# Designing a minibinder against the flagellar protein FliT

The target is the flagellar protein FliT from Propionivibrio sp.

Target sequence: MSLLEDYTSATELTHRMLEAARTQDWEELATVGSARDSLLVAPPETLPPMSARDSQQVARLIEEMLAFHDEIADHAGSWLEHTAKLLAAFDQSDSTASSMQASNPETK

Starting binder: MDEEIIEILLEKALPRLKEAKKLKKKAEELEEYLRKHGGDNPNPKALQDFLGSLIKEVVIIMDILESIINKSDPEKVKRLLKAFKEVVEEEEE

A model of the two together, with the target as the first chain:
């Protein structure tokens, strides 16, 4: 019962994380993710017993969270890739200047 | 929970764990670059924290699925669990 409640709440929080990812609000995403971690922090050595019905519901919640995970990761990956390209362009300009000066990093 | 469903969820979870670790590494590299070039940008740190949360999510899901399995193909499940452990250990050692 408490596992099902925890996973239900975690799935709702993961949906909020997706909304944050869609608007590129990475700080909100990290905040909500930390709250979700509180629900998932205690993988006990002994799980409470679950009925087959509750187990199936948990499996559906896991599948839903993994689907949200895919979309969140797509948004995060796109943002990282785009940002890295912009910084590479700046670094290329900076690297060109460094190359012109880079006879020895320790100018003795 | 049906053993076939557990195997499917584990097979879905493993690539997501690998992708989250790749993205976290990219976020770490971006944060390092920004720090070296005079910036303290909260976005890469926030992404690192989030991707760490995704990694923890997948690890906990794997643990739950393992404990739900009554009797399954232990060789296949064992391989999937070993792959998860290797991905997690790559992060720290």
């Amino acid at each position: 019962m408490s596992l099902l409640e925890d996973y239900t709440s975690a799935t709702e929080l993961t949906h909020r994380m997706l909304e944050a990812a869609r608007t590129q609000d990475w700080e909100e995403l990290a905040t909500v993710g930390s709250a979700r971690d509180s629900l998932l922090v205690a993988p006990p050595e002994t799980l409470p017993p679950m009925s087959a019905r509750d187990s199936q519901q948990v499996a559906r919640l896991i599948e839903e969270m993994l689907a949200f995970h895919d979309e969140i990761a797509d948004h995060a990956g796109s943002w990282l890739e785009h940002t890295a390209k912009l910084l590479a362009a700046f670094d290329q300009s900076d690297s060109t200047a460094s190359s012109m000066q880079a006879s020895n990093p320790e100018t003795k | 929970m049906d053993e076939e469903i557990i195997e499917i969820l584990l097979e879905k979870a493993l690539p997501r764990l690998k992708e989250a670790k790749k993205l976290k590494k990219k976020a770490e590299e971006l944060e390092e670059y920004l720090r070296k070039h005079g910036g303290d940008n909260p976005n890469p740190k926030a992404l690192q924290d989030f991707l760490g949360s995704l990694i923890k999510e997948v690890v906990i899901i794997m643990d739950i699925l393992e404990s739900i399995i009554n009797k399954s193909d232990p060789e296949k499940v064992k391989r999937l669990l070993k792959a998860f452990k290797e991905v997690v250990e790559e992060e720290e050692e």

The structures and binding effects here are a model's predictions, plausible estimates rather than measurements.

Trial 1. We begin with glutamate in place of Tyr33 in the binder's first helix and leucine in place of Ile61 in its second. Computed binding is essentially unchanged. Glu33 still meets the target's Leu87, so the ring seems dispensable, and Leu61 keeps target Ile62 while adding Tyr7. The starting design remains the baseline.

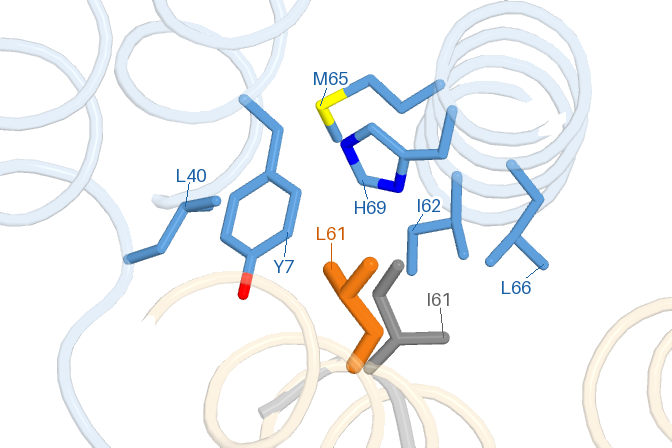
Leucine in place of Ile61 near target Tyr7 and Ile62, with the old side chain gray, the new one orange and target residues blue. These views use one predicted model apiece and draw its polar contacts as dashes; only those that persist from model to model count as bonds in the text.

Trial 2. Next come leucine in place of Ala20 and phenylalanine in place of Leu23, both in the first helix. Computed binding drops sharply, and the model cannot place the binder reliably. Ala20 originally grazes target His69, while Leu23 lies against Ala73, Gly77 and Leu80. Such small target residues let helices approach closely, so added bulk may force them apart.

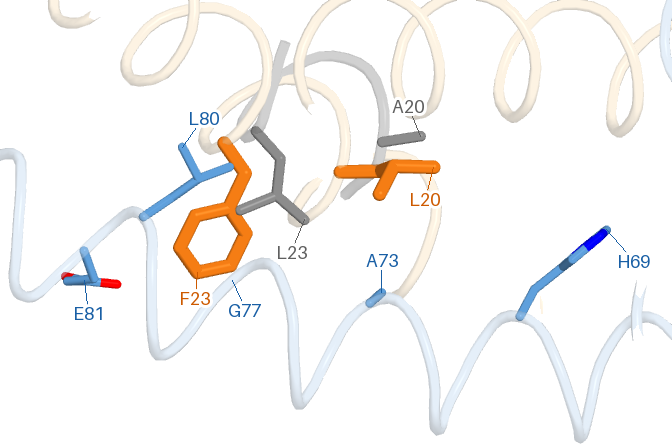
Leucine in place of Ala20 and phenylalanine in place of Leu23, near target His69, Ala73, Gly77 and Leu80.

Trial 3. With isoleucine in place of Lys12 in the first helix and valine in place of Leu54 in the second, the design is level by the score. Position 12 trades a salt bridge to target Glu63 for hydrophobic contact with Leu66, perhaps an even exchange. Val54 still reaches target His69. The baseline stays.

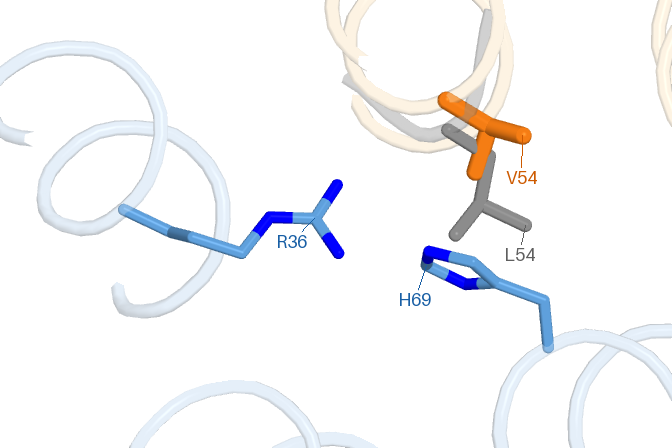
Valine in place of Leu54, beside target Arg36 and His69.

Trial 4. Methionine in place of Leu9 and leucine in place of Lys12 give a design that is inferior by the score, with an uncertain binding position. In the baseline, Leu9 rests against target Ala59, Ile62 and Glu63. Since Lys12's salt bridge could be given up in trial 3, suspicion leans toward the more flexible methionine.

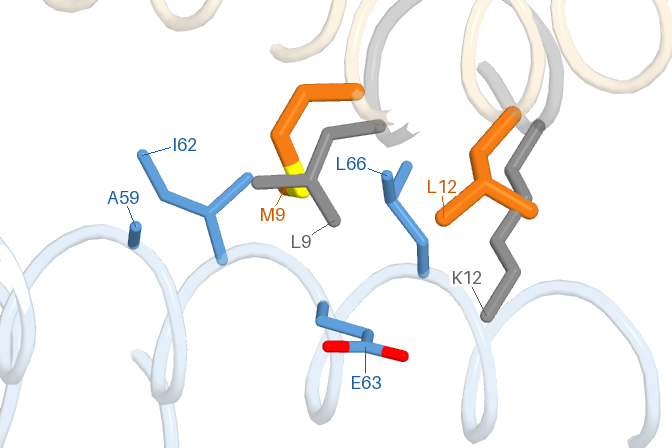
Methionine in place of Leu9 and leucine in place of Lys12, near target Ala59, Ile62, Glu63 and Leu66.

Trial 5. Now we put tyrosine in place of Leu30 in the first helix and valine in place of Ala46 in the second. Computed binding falls steeply, and no dependable complex emerges. Leu30 normally nestles against target Trp79, Thr83 and Leu87, and Ala46 against Trp26 and Glu27. Either larger side chain could crowd its site.

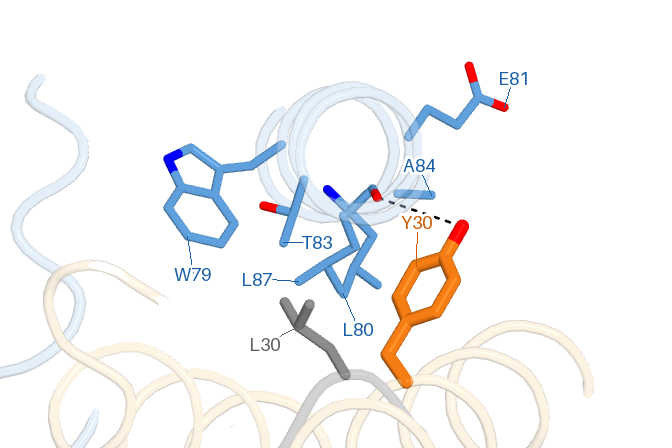
Tyrosine in place of Leu30, near target Trp79, Thr83 and Leu87.

Trial 6. Take alanine in place of Lys12 and, in the second helix, aspartate in place of Glu57. Computed binding goes down, and the placement is doubtful. The original residues form salt bridges with target Glu63 and Arg36, respectively. Alanine cannot make one, and aspartate holds its charge on a shorter arm, so both sites may suffer.

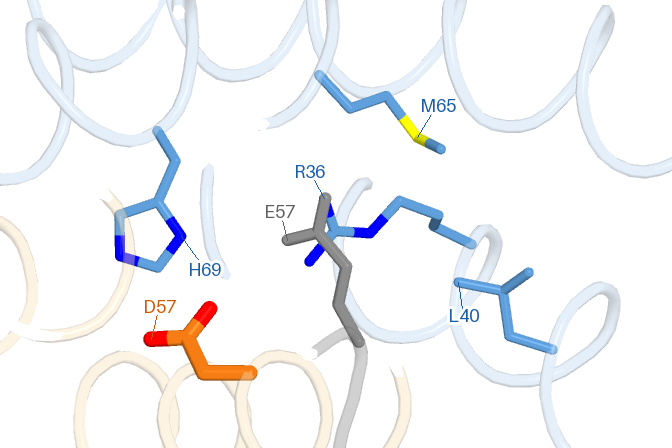
Aspartate in place of Glu57 near target Arg36 and Leu40, with the variant laid onto the earlier design's pose.

Trial 7. Valine in place of Ala46, this time with isoleucine in place of Ser53, is far inferior by the score. The model settles on no arrangement. Ser53, in the second helix, sits against target Gly33 and hydrogen-bonds with it, Arg36 and Asp37. Isoleucine is bulkier and lacks the hydroxyl, though valine, shared with trial 5, is also suspect.

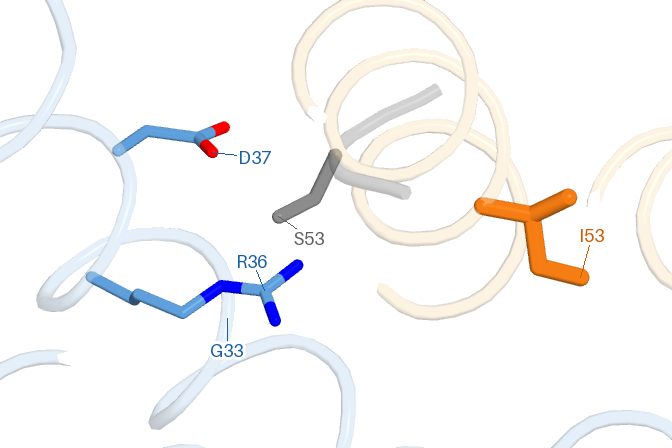
Isoleucine in place of Ser53 near target Gly33, Arg36 and Asp37, with the variant laid onto the earlier design's pose.

Trial 8. At opposite ends of the second helix, we try lysine in place of Pro42 and leucine in place of Ile68. Computed binding goes up. Where proline simply touches target Glu27, lysine forms a salt bridge, and Leu68 preserves the contact with target Met50. The charge pair is a plausible cause, though leucine also suits helices better. Both mutations enter the baseline.

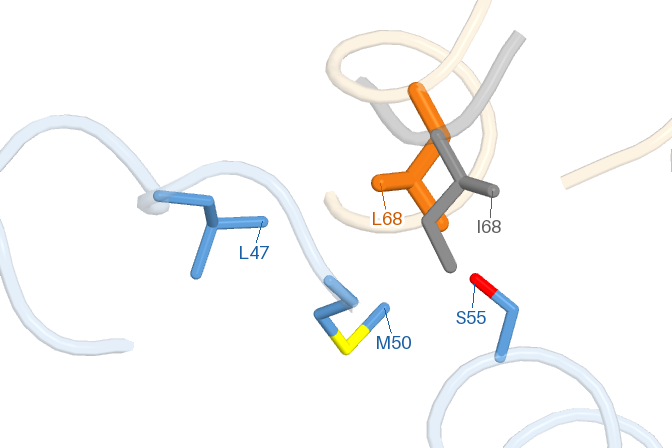
Leucine in place of Ile68, beside target Leu47, Met50 and Ser55.

Trial 9. Here we have phenylalanine in place of Lys12 and leucine in place of Lys26 in the first helix, with asparagine in place of Gly39 in the connecting loop. The design is much inferior by the score. Leu26 gains a firmer hold on target Leu80 and reaches Ala84, but Phe12 forfeits the Glu63 bridge and only brushes Asp70. The binder's Met1 also leaves the target. Position 39 has no lasting contact either way, although losing glycine could strain the loop.

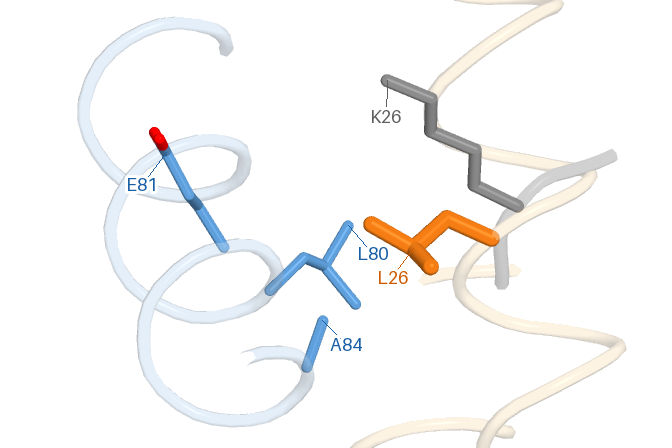
Leucine in place of Lys26, near target Leu80, Glu81 and Ala84.

Trial 10. Along the second helix go asparagine in place of Ser53, alanine in place of Lys56 and glutamine in place of Leu65. Computed binding plunges, leaving no trustworthy complex. Baseline Ser53 hydrogen-bonds to target Asp37, while Lys56 skims that residue and Leu65 skims Ile62. Asparagine may be too large, or glutamine too polar for its hydrophobic neighbor.

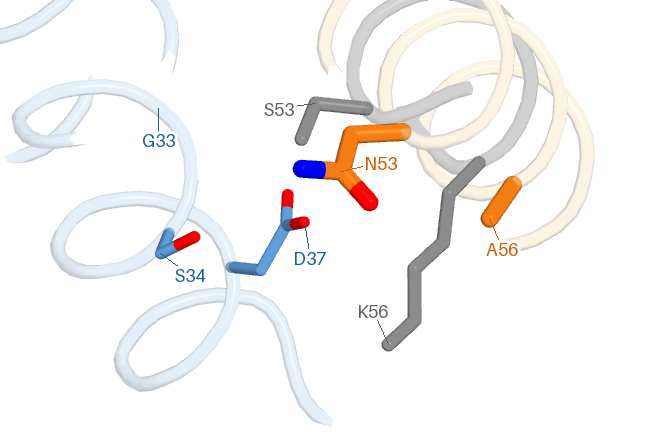
Asparagine in place of Ser53 and alanine in place of Lys56, near target Gly33, Ser34 and Asp37.

Trial 11. With tyrosine in place of Met1 at the binder's tip and valine in place of Lys42, computed binding goes down a long way. Tyr1 meets target Gln56 instead of Ser55 and Ala59, and the binder's Leu9 loses its partners. Val42 touches target Trp79 but cannot pair with Glu27. Either disturbance could account for the decline.

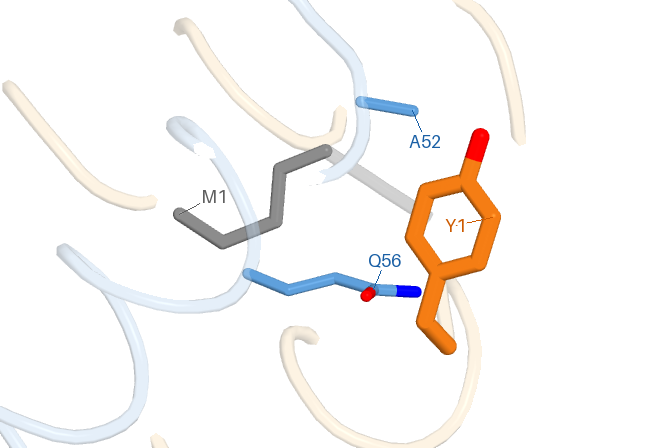
Tyrosine in place of Met1 near target Ala52 and Gln56, with the old binder laid onto the new pose.

Trial 12. Valine in place of Leu9 and aspartate in place of Glu19 shorten two first-helix side chains, and the result is far inferior by the score. Val9 keeps target Glu63 but loses Ala59 and Ile62, while Asp19 gives up a faint contact with Ala73. The binder's Lys12 loses its salt bridge too. Both replacements favor helices less, which may loosen this stretch.

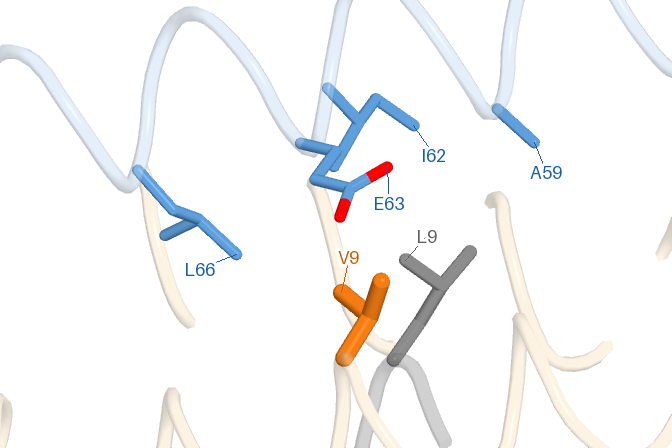
Valine in place of Leu9, near target Ala59, Ile62, Glu63 and Leu66.

Trial 13. We turn to methionine in place of Ile5 in the first helix and lysine in place of Ser67 in the second. This design is superior by the score. Met5 rests on target Ala59, which isoleucine hardly reaches. Lys67 keeps serine's contact with Leu47 and extends along Pro43, Pro44 and Glu45 in the same target loop. Longer reach may help at either site, and both mutations carry forward.

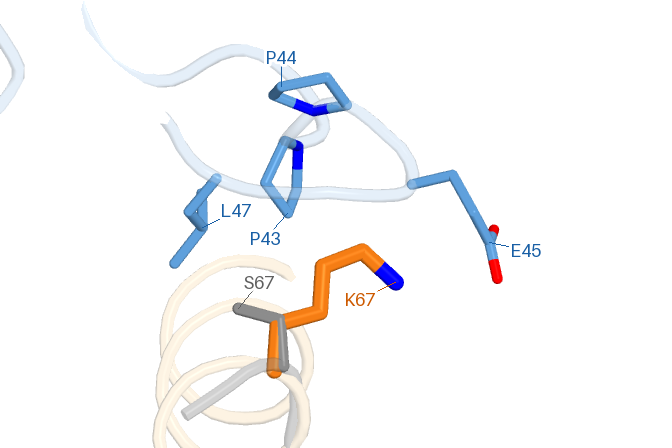
Lysine in place of Ser67, along target Pro43, Pro44, Glu45 and Leu47.

Trial 14. Aspartate in place of Glu57, now with isoleucine in place of Leu65, sends computed binding sharply down. Asp57 retains target Arg36 and Leu40, but loses glutamate's hydrogen bond to His69 and lies near the negative Asp37. Ile65 loses a slight contact with target Ile62. A poorly positioned charge would fit both this result and trial 6.

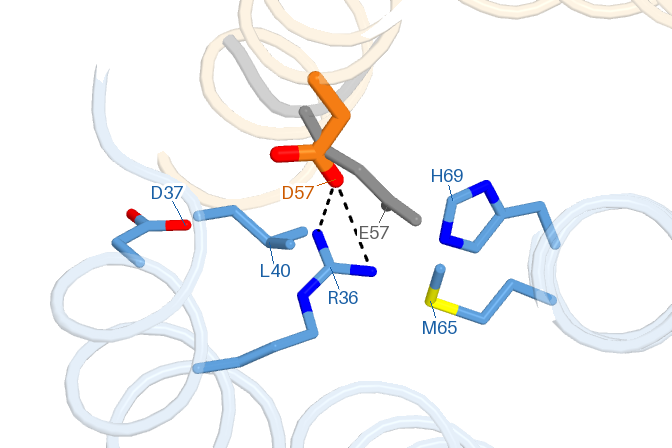
Aspartate in place of Glu57, among target Arg36, Asp37, Leu40 and His69.

Trial 15. Consider proline in place of Asp40 in the loop, glutamate in place of Leu54 and alanine in place of Glu57. Computed binding holds about steady. Pro40 drops a contact with target Lys108, and Ala57 gives up the Arg36 bridge and the His69 hydrogen bond. Glu54 now bonds to that histidine, possibly compensating. The baseline is unchanged.

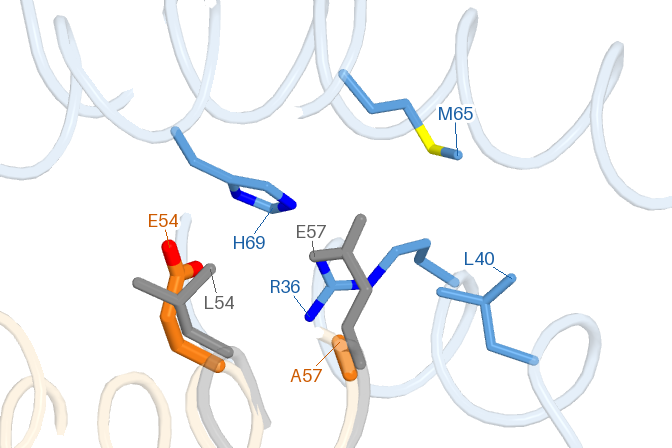
Glutamate in place of Leu54 and alanine in place of Glu57, near target Arg36, Leu40 and His69.

Trial 16. Tyrosine in place of Ala27 in the first helix and aspartate in place of Leu65 prove far inferior by the score, with no reliable docking. Ala27 normally sits against target Leu80, where a ring may not fit. Aspartate would bring a charge beside the target's hydrophobic Ile62, which is also likely to be costly.

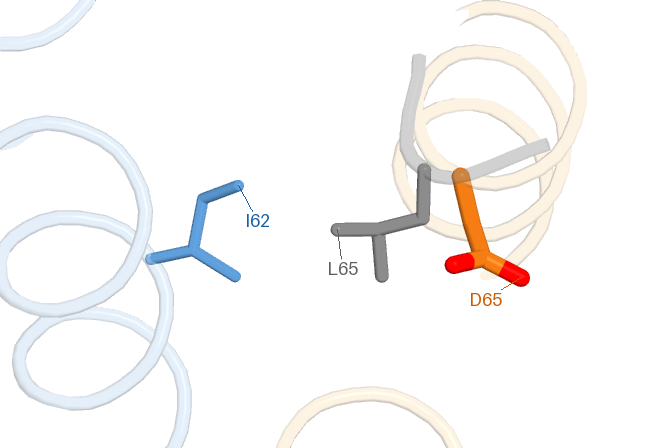
Aspartate in place of Leu65, beside target Ile62.

Trial 17. Around the binder's connecting loop, we put asparagine in place of His37 and tyrosine in place of Asp40. Computed binding goes down. Neither new residue holds onto the target. Asp40's contact with target Lys108 disappears, but it does so in trial 15 too, so the contacts leave this result unexplained.

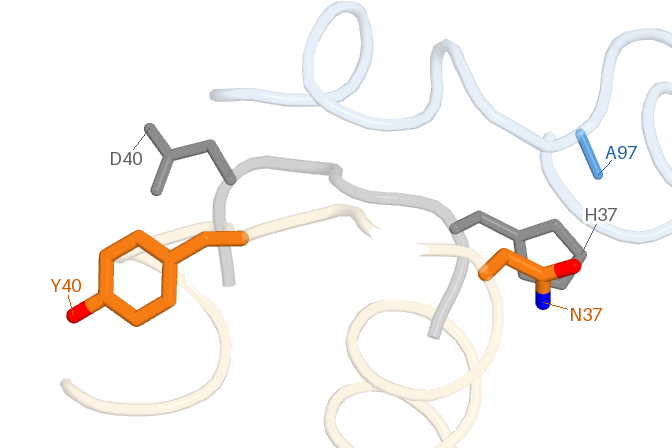
Asparagine in place of His37 and tyrosine in place of Asp40, with target Ala97 drawn and the old binder laid onto the new pose.

Trial 18. With glutamine in place of Glu19, phenylalanine in place of Leu51 and methionine in place of Ile61, computed binding rises. Position 19 stays clear of the target. In the second helix, Phe51 reaches target Ala73 and Ala76, where leucine has no regular partner. Met61 leaves target Tyr7, keeps Ile62 and adds Leu40, Met65 and His69. Fuller packing seems to outweigh the loss of Lys12's bridge and part of Leu9's contact. All three mutations join the baseline.

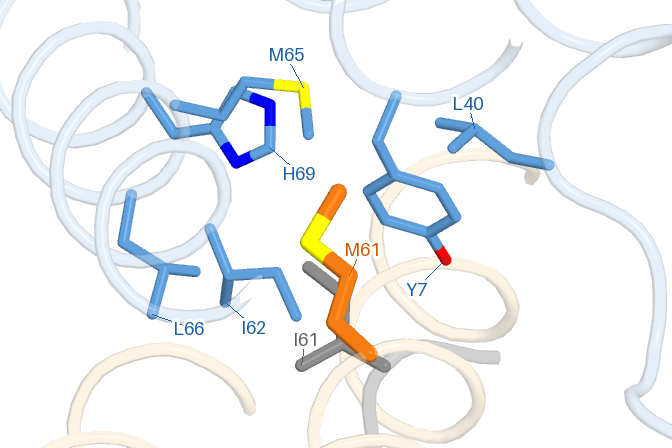
Methionine in place of Ile61, among target Tyr7, Leu40, Ile62, Met65 and His69.

Trial 19. Isoleucine in place of Leu9, serine in place of Ala46 and glutamate in place of Leu54 make a design that is inferior by the score. Ile9 adds target Ala59, Ser46 keeps Trp26, and Glu54 keeps His69 while bridging to Arg36. However, the binder's Met61 withdraws from target Leu40 and His69. That lost packing may matter more than the new salt bridge.

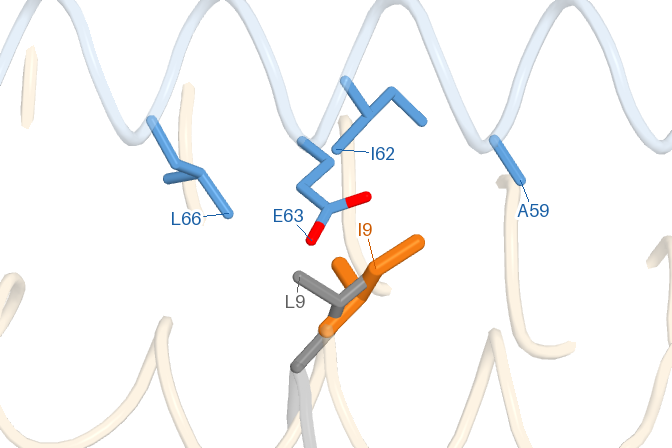
Isoleucine in place of Leu9, near target Ala59, Ile62, Glu63 and Leu66.

The best design is the one from trial 18, far superior to the start by the score and with a confidently predicted interface. It carries Met5, Gln19, Lys42, Phe51, Met61, Lys67 and Leu68.

Final binder: MDEEMIEILLEKALPRLKQAKKLKKKAEELEEYLRKHGGDNKNPKALQDFFGSLIKEVVIMMDILEKLINKSDPEKVKRLLKAFKEVVEEEEE

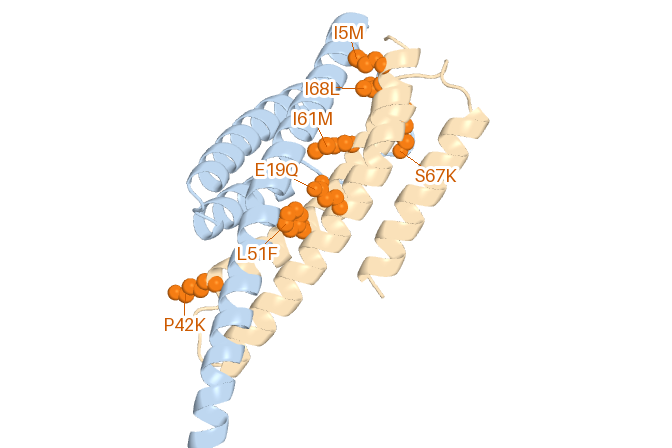
The final complex, with the target pale blue, the binder pale orange and side chains that differ from the start as orange spheres.

So what does this target want? Since mutations always come in groups, individual preferences are inferences. The predictions favor a long hydrophobic face on two helices. On the binder's first, Leu23, Ala27 and Leu30 follow the target helix from Ala73 to Thr83. On its second, Leu47 meets target Trp26 and Trp79, Phe50 meets Met17, Leu29 and Ile72, and Ile64 meets Leu3 and Tyr7. Where there is room, the predictions favor an aromatic ring at binder position 51 and a flexible methionine at 61.

Around this face, they favor binder Arg16 opposite target Asp70, a small Ser53 bonding to Asp37, and lysines at 42 and 67 reaching Glu27 and the loop around Pro44. Glutamate suits position 57, facing target Arg36, although alanine is tolerated alongside Glu54.

The predictions disfavor extra bulk at binder positions 20, 23, 27, 30, 46 and 53, aspartate at 57, and replacing the leucines at 9 and 65. Above all, they favor filling open space while preserving the close fit already there.